Side-chain edits in a minibinder against a Kurthia DeoR/GlpR family regulator

The target was a DeoR/GlpR family DNA-binding transcription regulator from Kurthia.

Target sequence: MRLGDSGTKPFLGVIEDGDTIFLDSGSTTHPLAKYIKMRQQITVVTNSLLVVNELVDSEVDVLLIGGKLRHSEKSITAYDMLFQFDALNIQKAFICTSGISLENGLSDYDIDEIRTRRQIMKNSKQTYVLCDHSKFEQDVTIKTCDLQELEAIITDAGVDEEVRKRFSEAGHRIIIA

Starting minibinder sequence: NSEELIERAAELVRDYQDYAASLIEEMKRNKGDPEKRAELLEELAEFAEDFGKSMERIVREMERLN

Here is the predicted structure of the unmutated complex.
Amino acid sequence: MRLGDSGTKPFLGVIEDGDTIFLDSGSTTHPLAKYIKMRQQITVVTNSLLVVNELVDSEVDVLLIGGKLRHSEKSITAYDMLFQFDALNIQKAFICTSGISLENGLSDYDIDEIRTRRQIMKNSKQTYVLCDHSKFEQDVTIKTCDLQELEAIITDAGVDEEVRKRFSEAGHRIIIA
Amino acid sequence: NSEELIERAAELVRDYQDYAASLIEEMKRNKGDPEKRAELLEELAEFAEDFGKSMERIVREMERLN
Repeated sequence: MRLGDSGTKPFLGVIEDGDTIFLDSGSTTHPLAKYIKMRQQITVVTNSLLVVNELVDSEVDVLLIGGKLRHSEKSITAYDMLFQFDALNIQKAFICTSGISLENGLSDYDIDEIRTRRQIMKNSKQTYVLCDHSKFEQDVTIKTCDLQELEAIITDAGVDEEVRKRFSEAGHRIIIA
Repeated sequence: NSEELIERAAELVRDYQDYAASLIEEMKRNKGDPEKRAELLEELAEFAEDFGKSMERIVREMERLN
């Protein structure tokens, strides 16, 4: 997935100064952390140690969620109850997915990641999914959520025009990054 | 009791956020020292995990009381 090159700034267009946003761990979301540095008064909540490392030298306030450490991915999955005591107020969440389809919504492989995403979405005013075009029309092991729960789908120009039309006709906003 | 555990959980969250923020500030002060930054990032990761375990323990205790 190659979001975040110099010509792709629609992601920045949805982020407003003063936002608290969530950035998921994954190849899609953490490379975009560098563009967040261009905004003012941003707070980033993340489960990714790589996102922390990318933002550490910036003016962005970074909050790492606590939970179960996945050493191989350098990321954290939250136990279900942790969000009950942390009054997080996230304006915009940016999550990853391994599959997206009109029929089954978002899907992924790891139940702990999915539970974490669900908790983040529950504490967020808007949720965006970032995925490359190869994830479209794919359903993998475990459903994450319905597409109606998403504000928009951010993807690359490789998504088939007919797929894009079907998603739009079903009421789902696609943003080409 | 349940109220006491809720208060302990809230305090634990505040303590975690304060210490995690201090580790990130120390990483900033060590720009140009990749070995020290790797150590601090690992310390942050371990602290986040310890916090998660402590919170899970509190939640399990609350479930036993109710």

All structures and outcomes described here came from computational prediction, and none was measured in an experiment.

The first candidate combined K28H and L41V and was predicted to destabilize the complex. In the binder's first helix, His28 exchanged the lysine's contact with target Val56 for a hydrogen bond to Asp57. In the second helix, Val41 still met target Leu49 but no longer reached Asn53. The shorter side chain may have covered this patch less well, although the two edits could not be separated.

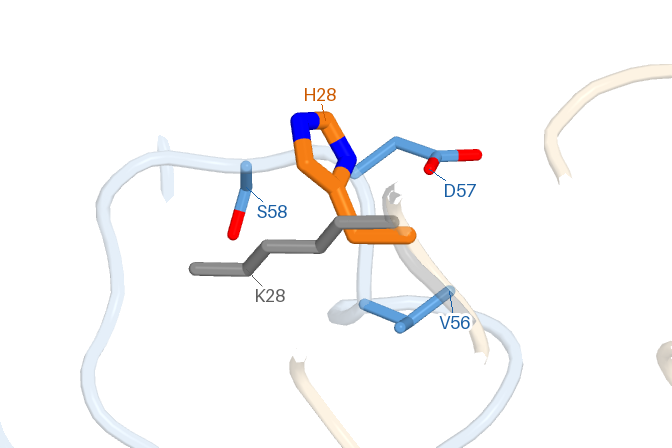
K28H is shown near target Val56, Asp57 and Ser58, with the old side chain gray, the new one orange and target residues blue. Only one of the repeated predictions is pictured each time, with dashes for its possible hydrogen bonds; a bond that most other predictions lack is treated as absent in the text.

V59S, late in the second helix, left predicted stability about the same. Val59 had rested against target Met81, whereas serine only grazed Asp80 and Leu82, suggesting that this hydrophobic contact contributed little. The starting sequence remained the working design.

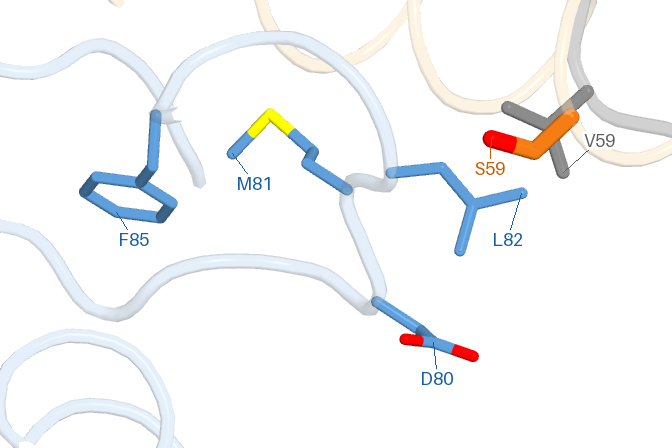
V59S is shown with target Asp80, Met81, Leu82 and Phe85.

Together, L44W and A45V were predicted to destabilize the complex severely. In the middle of the second helix, Leu44 had contacted target Leu64, and Ala45 had lain against target Leu49 and Leu69. The candidate had no reliable modelled placement, so crowding by one or both larger side chains was only a possible explanation.

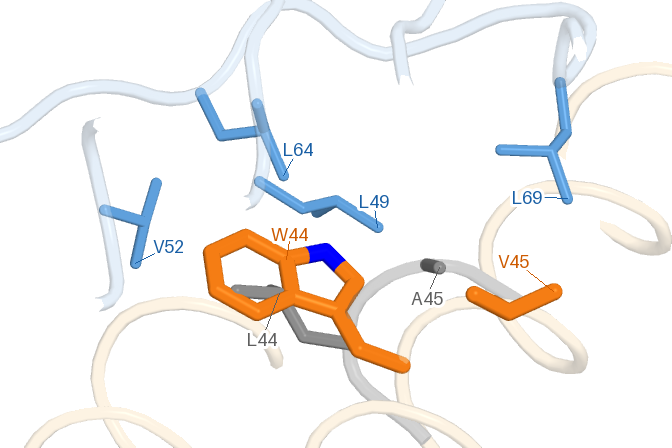
L44W and A45V are shown with target Leu49, Val52, Leu64 and Leu69.

E49H made no appreciable difference to predicted stability and was not kept. Histidine preserved this second-helix position's contact with target Leu69, hydrogen-bonded to that residue's backbone and also touched Lys68. The added contacts brought no evident benefit.

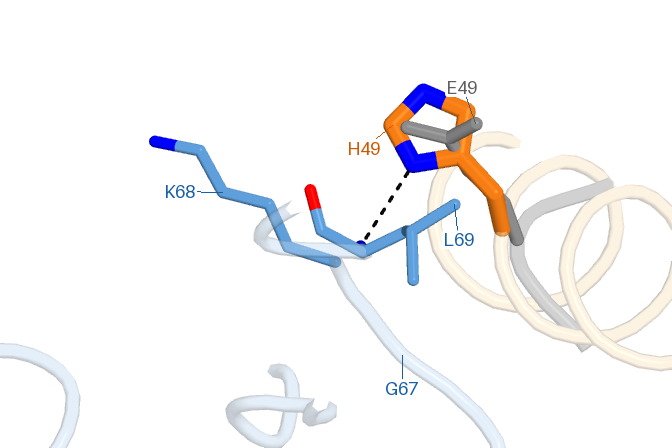
E49H is shown beside target Gly67, Lys68 and Leu69.

Destabilization was predicted for F51W, also in the second helix. Phe51 had lain against target Gly66 and Leu82, while tryptophan kept Gly66 and met Gln84 in place of Leu82. Trading a hydrophobic neighbor for a polar one may have left the larger ring less well seated.

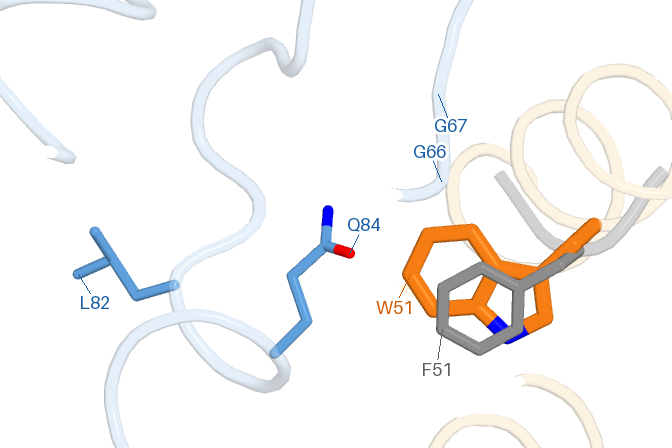
F51W is shown with target Gly66, Gly67, Leu82 and Gln84.

A45Y was predicted to destabilize the complex strongly. Tyrosine touched the same target residues as alanine, Leu49 and Leu69. Farther away, binder Lys31 lost target Asp57, and binder Lys28 gained a hydrogen bond to the backbone of target Val60. The local contacts did not explain so large a loss, but a bulky ring in a space suited to a methyl group could have disturbed the binder's seating.

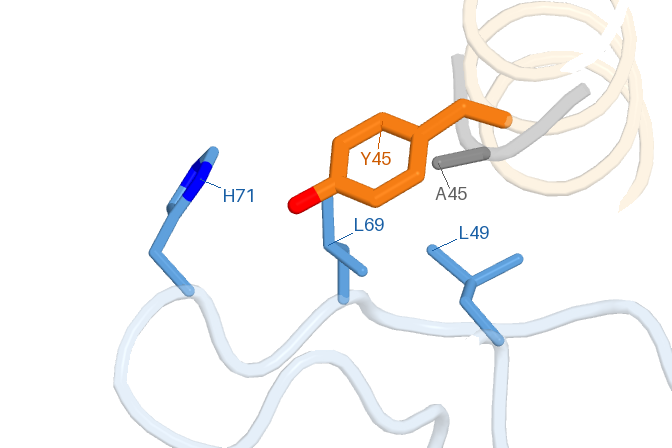
A45Y is shown with target Leu49, Leu69 and His71.

The candidate carrying R37F was predicted to destabilize the complex greatly. Arg37, near the start of the binder's second helix, had formed a salt bridge with target Asp57. No dependable arrangement emerged for the candidate, but phenylalanine cannot pair with a carboxylate, which made loss of the charge pair a plausible cause.

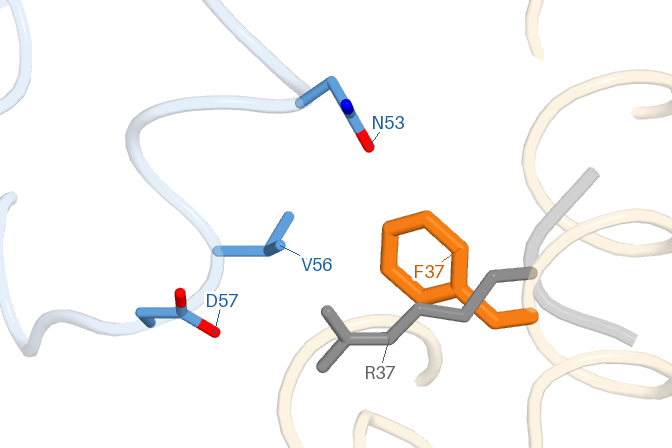
R37F is shown with target Asn53, Val56 and Asp57.

With Q17L and E56M, one in each helix, predicted stability was essentially unchanged. Gln17 had only brushed target Leu63, Leu64 and Asp86, and leucine made similarly faint contact with Ala87. Binder position 56 moved from target Tyr79 to Asp80. Neither new side chain appeared to find a substantial hydrophobic partner, and neither was retained.

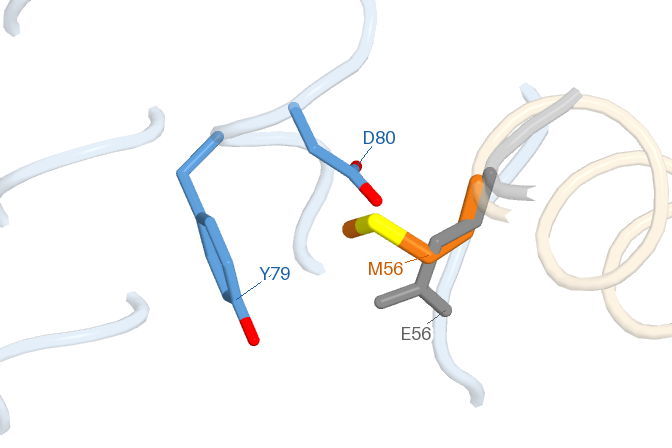
E56M is shown beside target Tyr79 and Asp80.

A large destabilization was predicted for A48I. The backbone of Ala48, in the second helix, had hydrogen-bonded to the backbone of target Gly67. Isoleucine lost this bond and pressed against target Leu69 and Ile76 instead. The binder shifted, its Ala45 leaving target Leu49 and Leu69 and its Lys31 leaving Asp57. A bond between backbones requires close approach, which the branched side chain probably prevented.

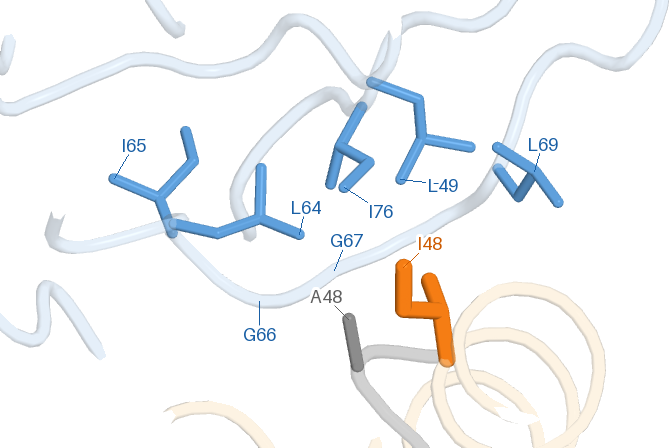
A48I is shown with target residues including Gly67, Leu69 and Ile76.

L41F was roughly neutral for predicted stability and was not adopted. Phenylalanine kept both of the leucine's target partners, Leu49 and Asn53, with some contacts rearranged elsewhere. The position appeared to tolerate a larger hydrophobic group in this setting without profiting from it.

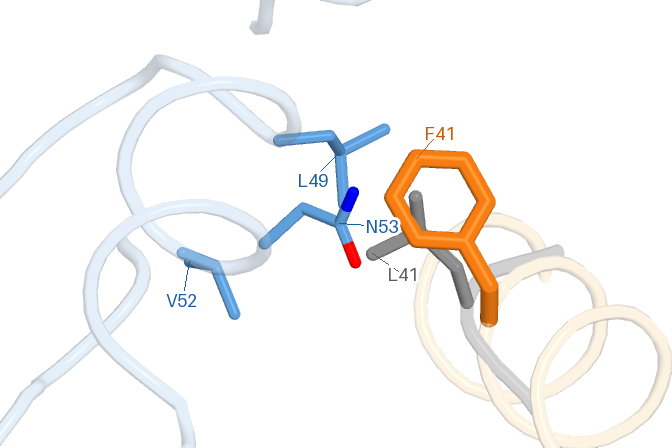
L41F is shown with target Leu49, Val52 and Asn53.

Y16F, in the first helix, was predicted to destabilize the complex. The ring still lay along target Leu64, Ile65 and Gly66, but the hydrogen bond to the Leu64 backbone disappeared. Because the edit removed only a hydroxyl, the result pointed to a real contribution in the model from pairing that group with the target's strand.

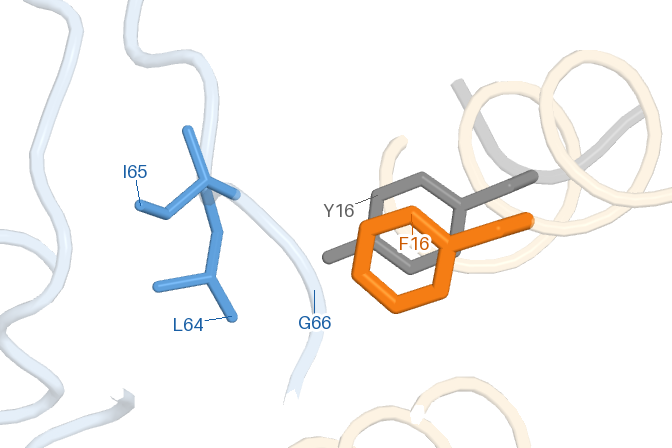
Y16F is shown beside target Leu64, Ile65 and Gly66.

Pairing K28R with A48I was predicted to destabilize the complex sharply. Arg28 kept the contact with target Val56 and added hydrogen bonds to the backbones of Val56 and Val60. Ile48, however, again met target Ile76 and lacked the bond to Gly67, and binder Ala45 again lost both target leucines. The resemblance to A48I alone suggested that new polar contacts could not offset bulk at position 48.

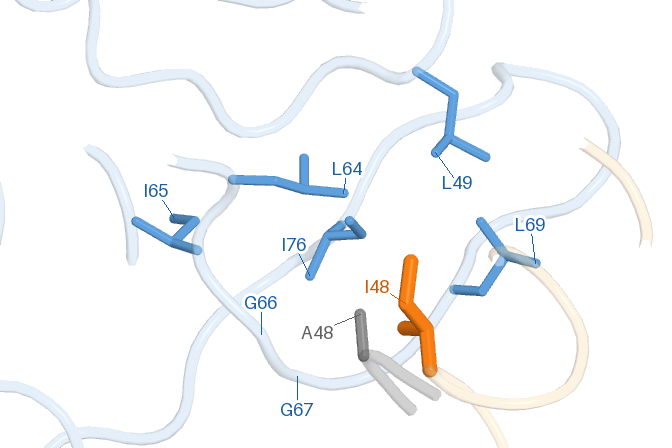
A48I is shown amid target Leu49, Leu64, Gly67, Leu69 and Ile76.

For L41P with A48G, the prediction was a severe destabilization. Leu41 had covered target Leu49 and Asn53 and Ala48 had bonded to target Gly67, but the candidate could not be placed with confidence. Proline interrupts helical hydrogen bonding and glycine adds flexibility, so either might have weakened the second helix. The working design was still the starting sequence.

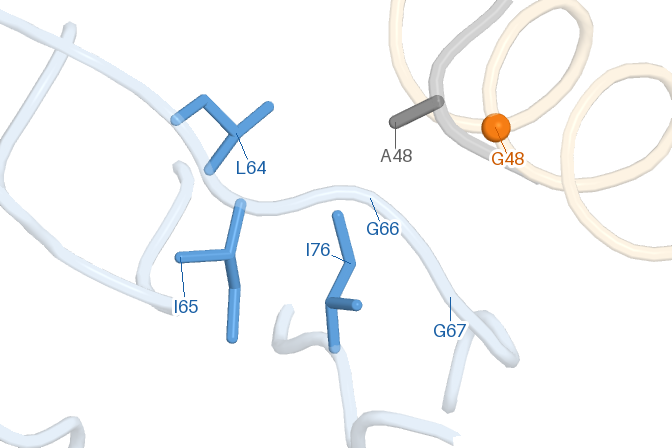
A48G is shown near target Leu64, Gly66, Gly67 and Ile76, with the candidate laid onto the earlier design's pose.

L44Y was predicted to stabilize the complex. Tyrosine kept the leucine's contact with target Leu64, reached Val52 and formed a hydrogen bond to the Leu64 backbone. Around it, binder Gln17 and Ala48 gained contacts with target Leu63 and Leu64, respectively. Binder Ile24 moved from target Val52 to Val56, and binder Tyr16 drew away from target Ile65 and Gly66. Tyrosine probably suited this site because its ring could cover hydrophobic side chains while its hydroxyl paired with exposed backbone. This candidate became the working design.

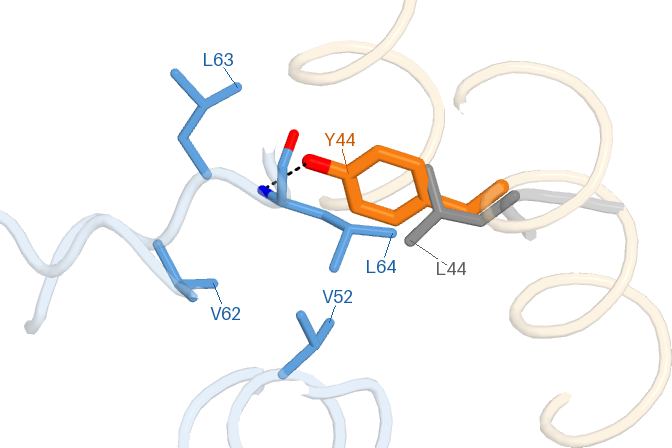
L44Y is shown with target Val52, Val62, Leu63 and Leu64.

On that background, K31S and R37H were predicted to destabilize the complex strongly. Lys31, in the loop between the binder's helices, had touched target Asp57, and Arg37 had formed the salt bridge to it. Both replacements made only glancing contact. As with R37F, the outcome suggested that this acidic site needed a long, positively charged partner, though each edit's share was unresolved.

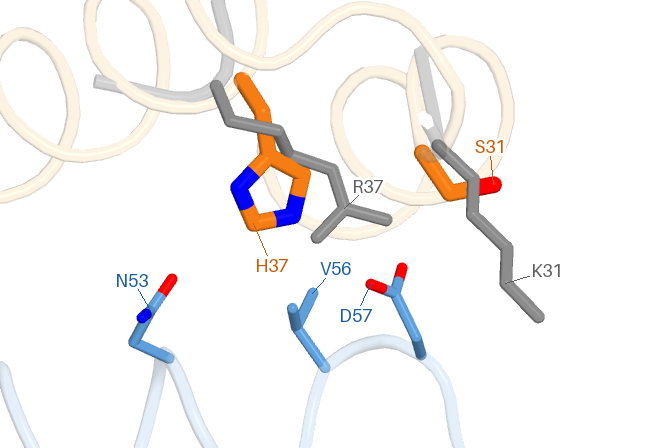
K31S and R37H are shown with target Asn53, Val56 and Asp57.

Combining L41F and E49F produced a large predicted destabilization. In the working design, Leu41 contacted target Leu49, Val52 and Asn53, while Glu49 lay against target Leu69 and hydrogen-bonded to its backbone. The candidate's modelled placement was too uncertain to explain the loss. The earlier tolerance of L41F cast suspicion on E49F, but Phe41 might also have fitted differently beside the binder's new Tyr44. Neither edit was kept.

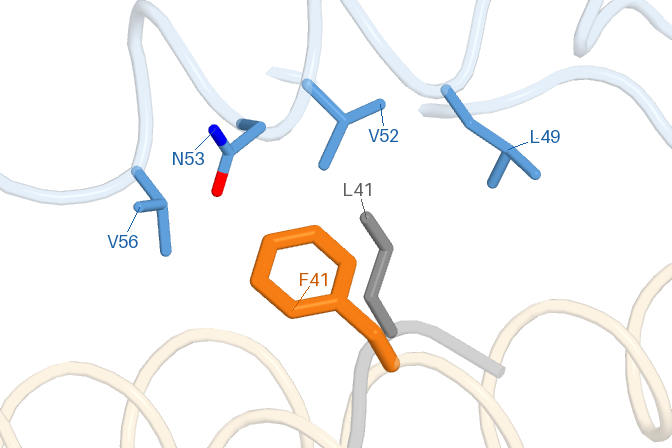
L41F is shown with target Leu49, Val52, Asn53 and Val56.

Q17R together with A45G was predicted to stabilize the complex, and both edits entered the working design. Arg17 gave up the glutamine's contact with target Leu63, instead hydrogen-bonding to the Gln84 backbone and resting against Leu88. Gly45 only skimmed target Leu49 and Leu69, which alanine had contacted. Arginine's reach may have supplied a new anchor on the target loop, or glycine may have eased a tight approach. Neither edit was tested alone.

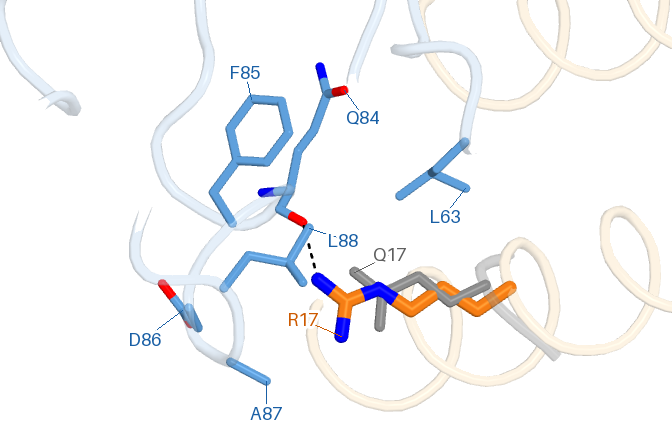
Q17R is shown with target Leu63 and the stretch from Gln84 to Leu88.

The best design overall carried Q17R, L44Y and A45G. Its interface was modelled with confidence, and its complex was predicted to be far more stable than the starting one.

Final sequence: NSEELIERAAELVRDYRDYAASLIEEMKRNKGDPEKRAELLEEYGEFAEDFGKSMERIVREMERLN

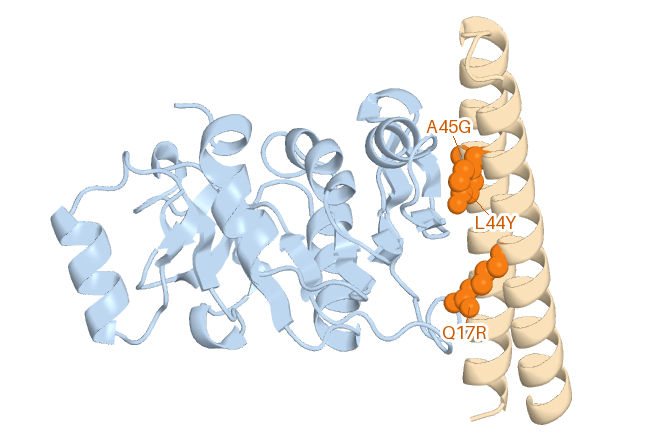
The whole final complex is shown with the target pale blue, the binder pale orange and side chains that differ from the start as orange spheres.

Taken together, the predictions favored a binder that hydrogen-bonded to the target's backbone from a hydrophobic helical face. Tyrosines at binder positions 16 and 44 both bonded to target Leu64, and a small Ala48 appeared to permit the backbone bond to target Gly67. Target Asp57 was best served by binder Arg37, with Lys31 alongside. Arginine at binder position 17 and glycine at 45 were favored as a pair.

Hydrophobic support came from binder Leu41 on target Leu49 and Val52, Phe51 on target Gly66, and Ile24 and Met27 on target Val56. Binder Ala9, Val13, Met55 and Met62, which were never edited, surrounded target Phe83 in the final model, having met Phe85 at the start. Binder positions 56 and 59 tolerated the replacements tried, and 49 tolerated histidine. The predictions argued against bulk at binder positions 45 and 48, tryptophan at 51, and removal of the Tyr16 hydroxyl or the Arg37 charge. On the weaker evidence of paired edits, they also disfavored valine at 41, phenylalanine at 49 and helix-weakening residues at 41 and 48.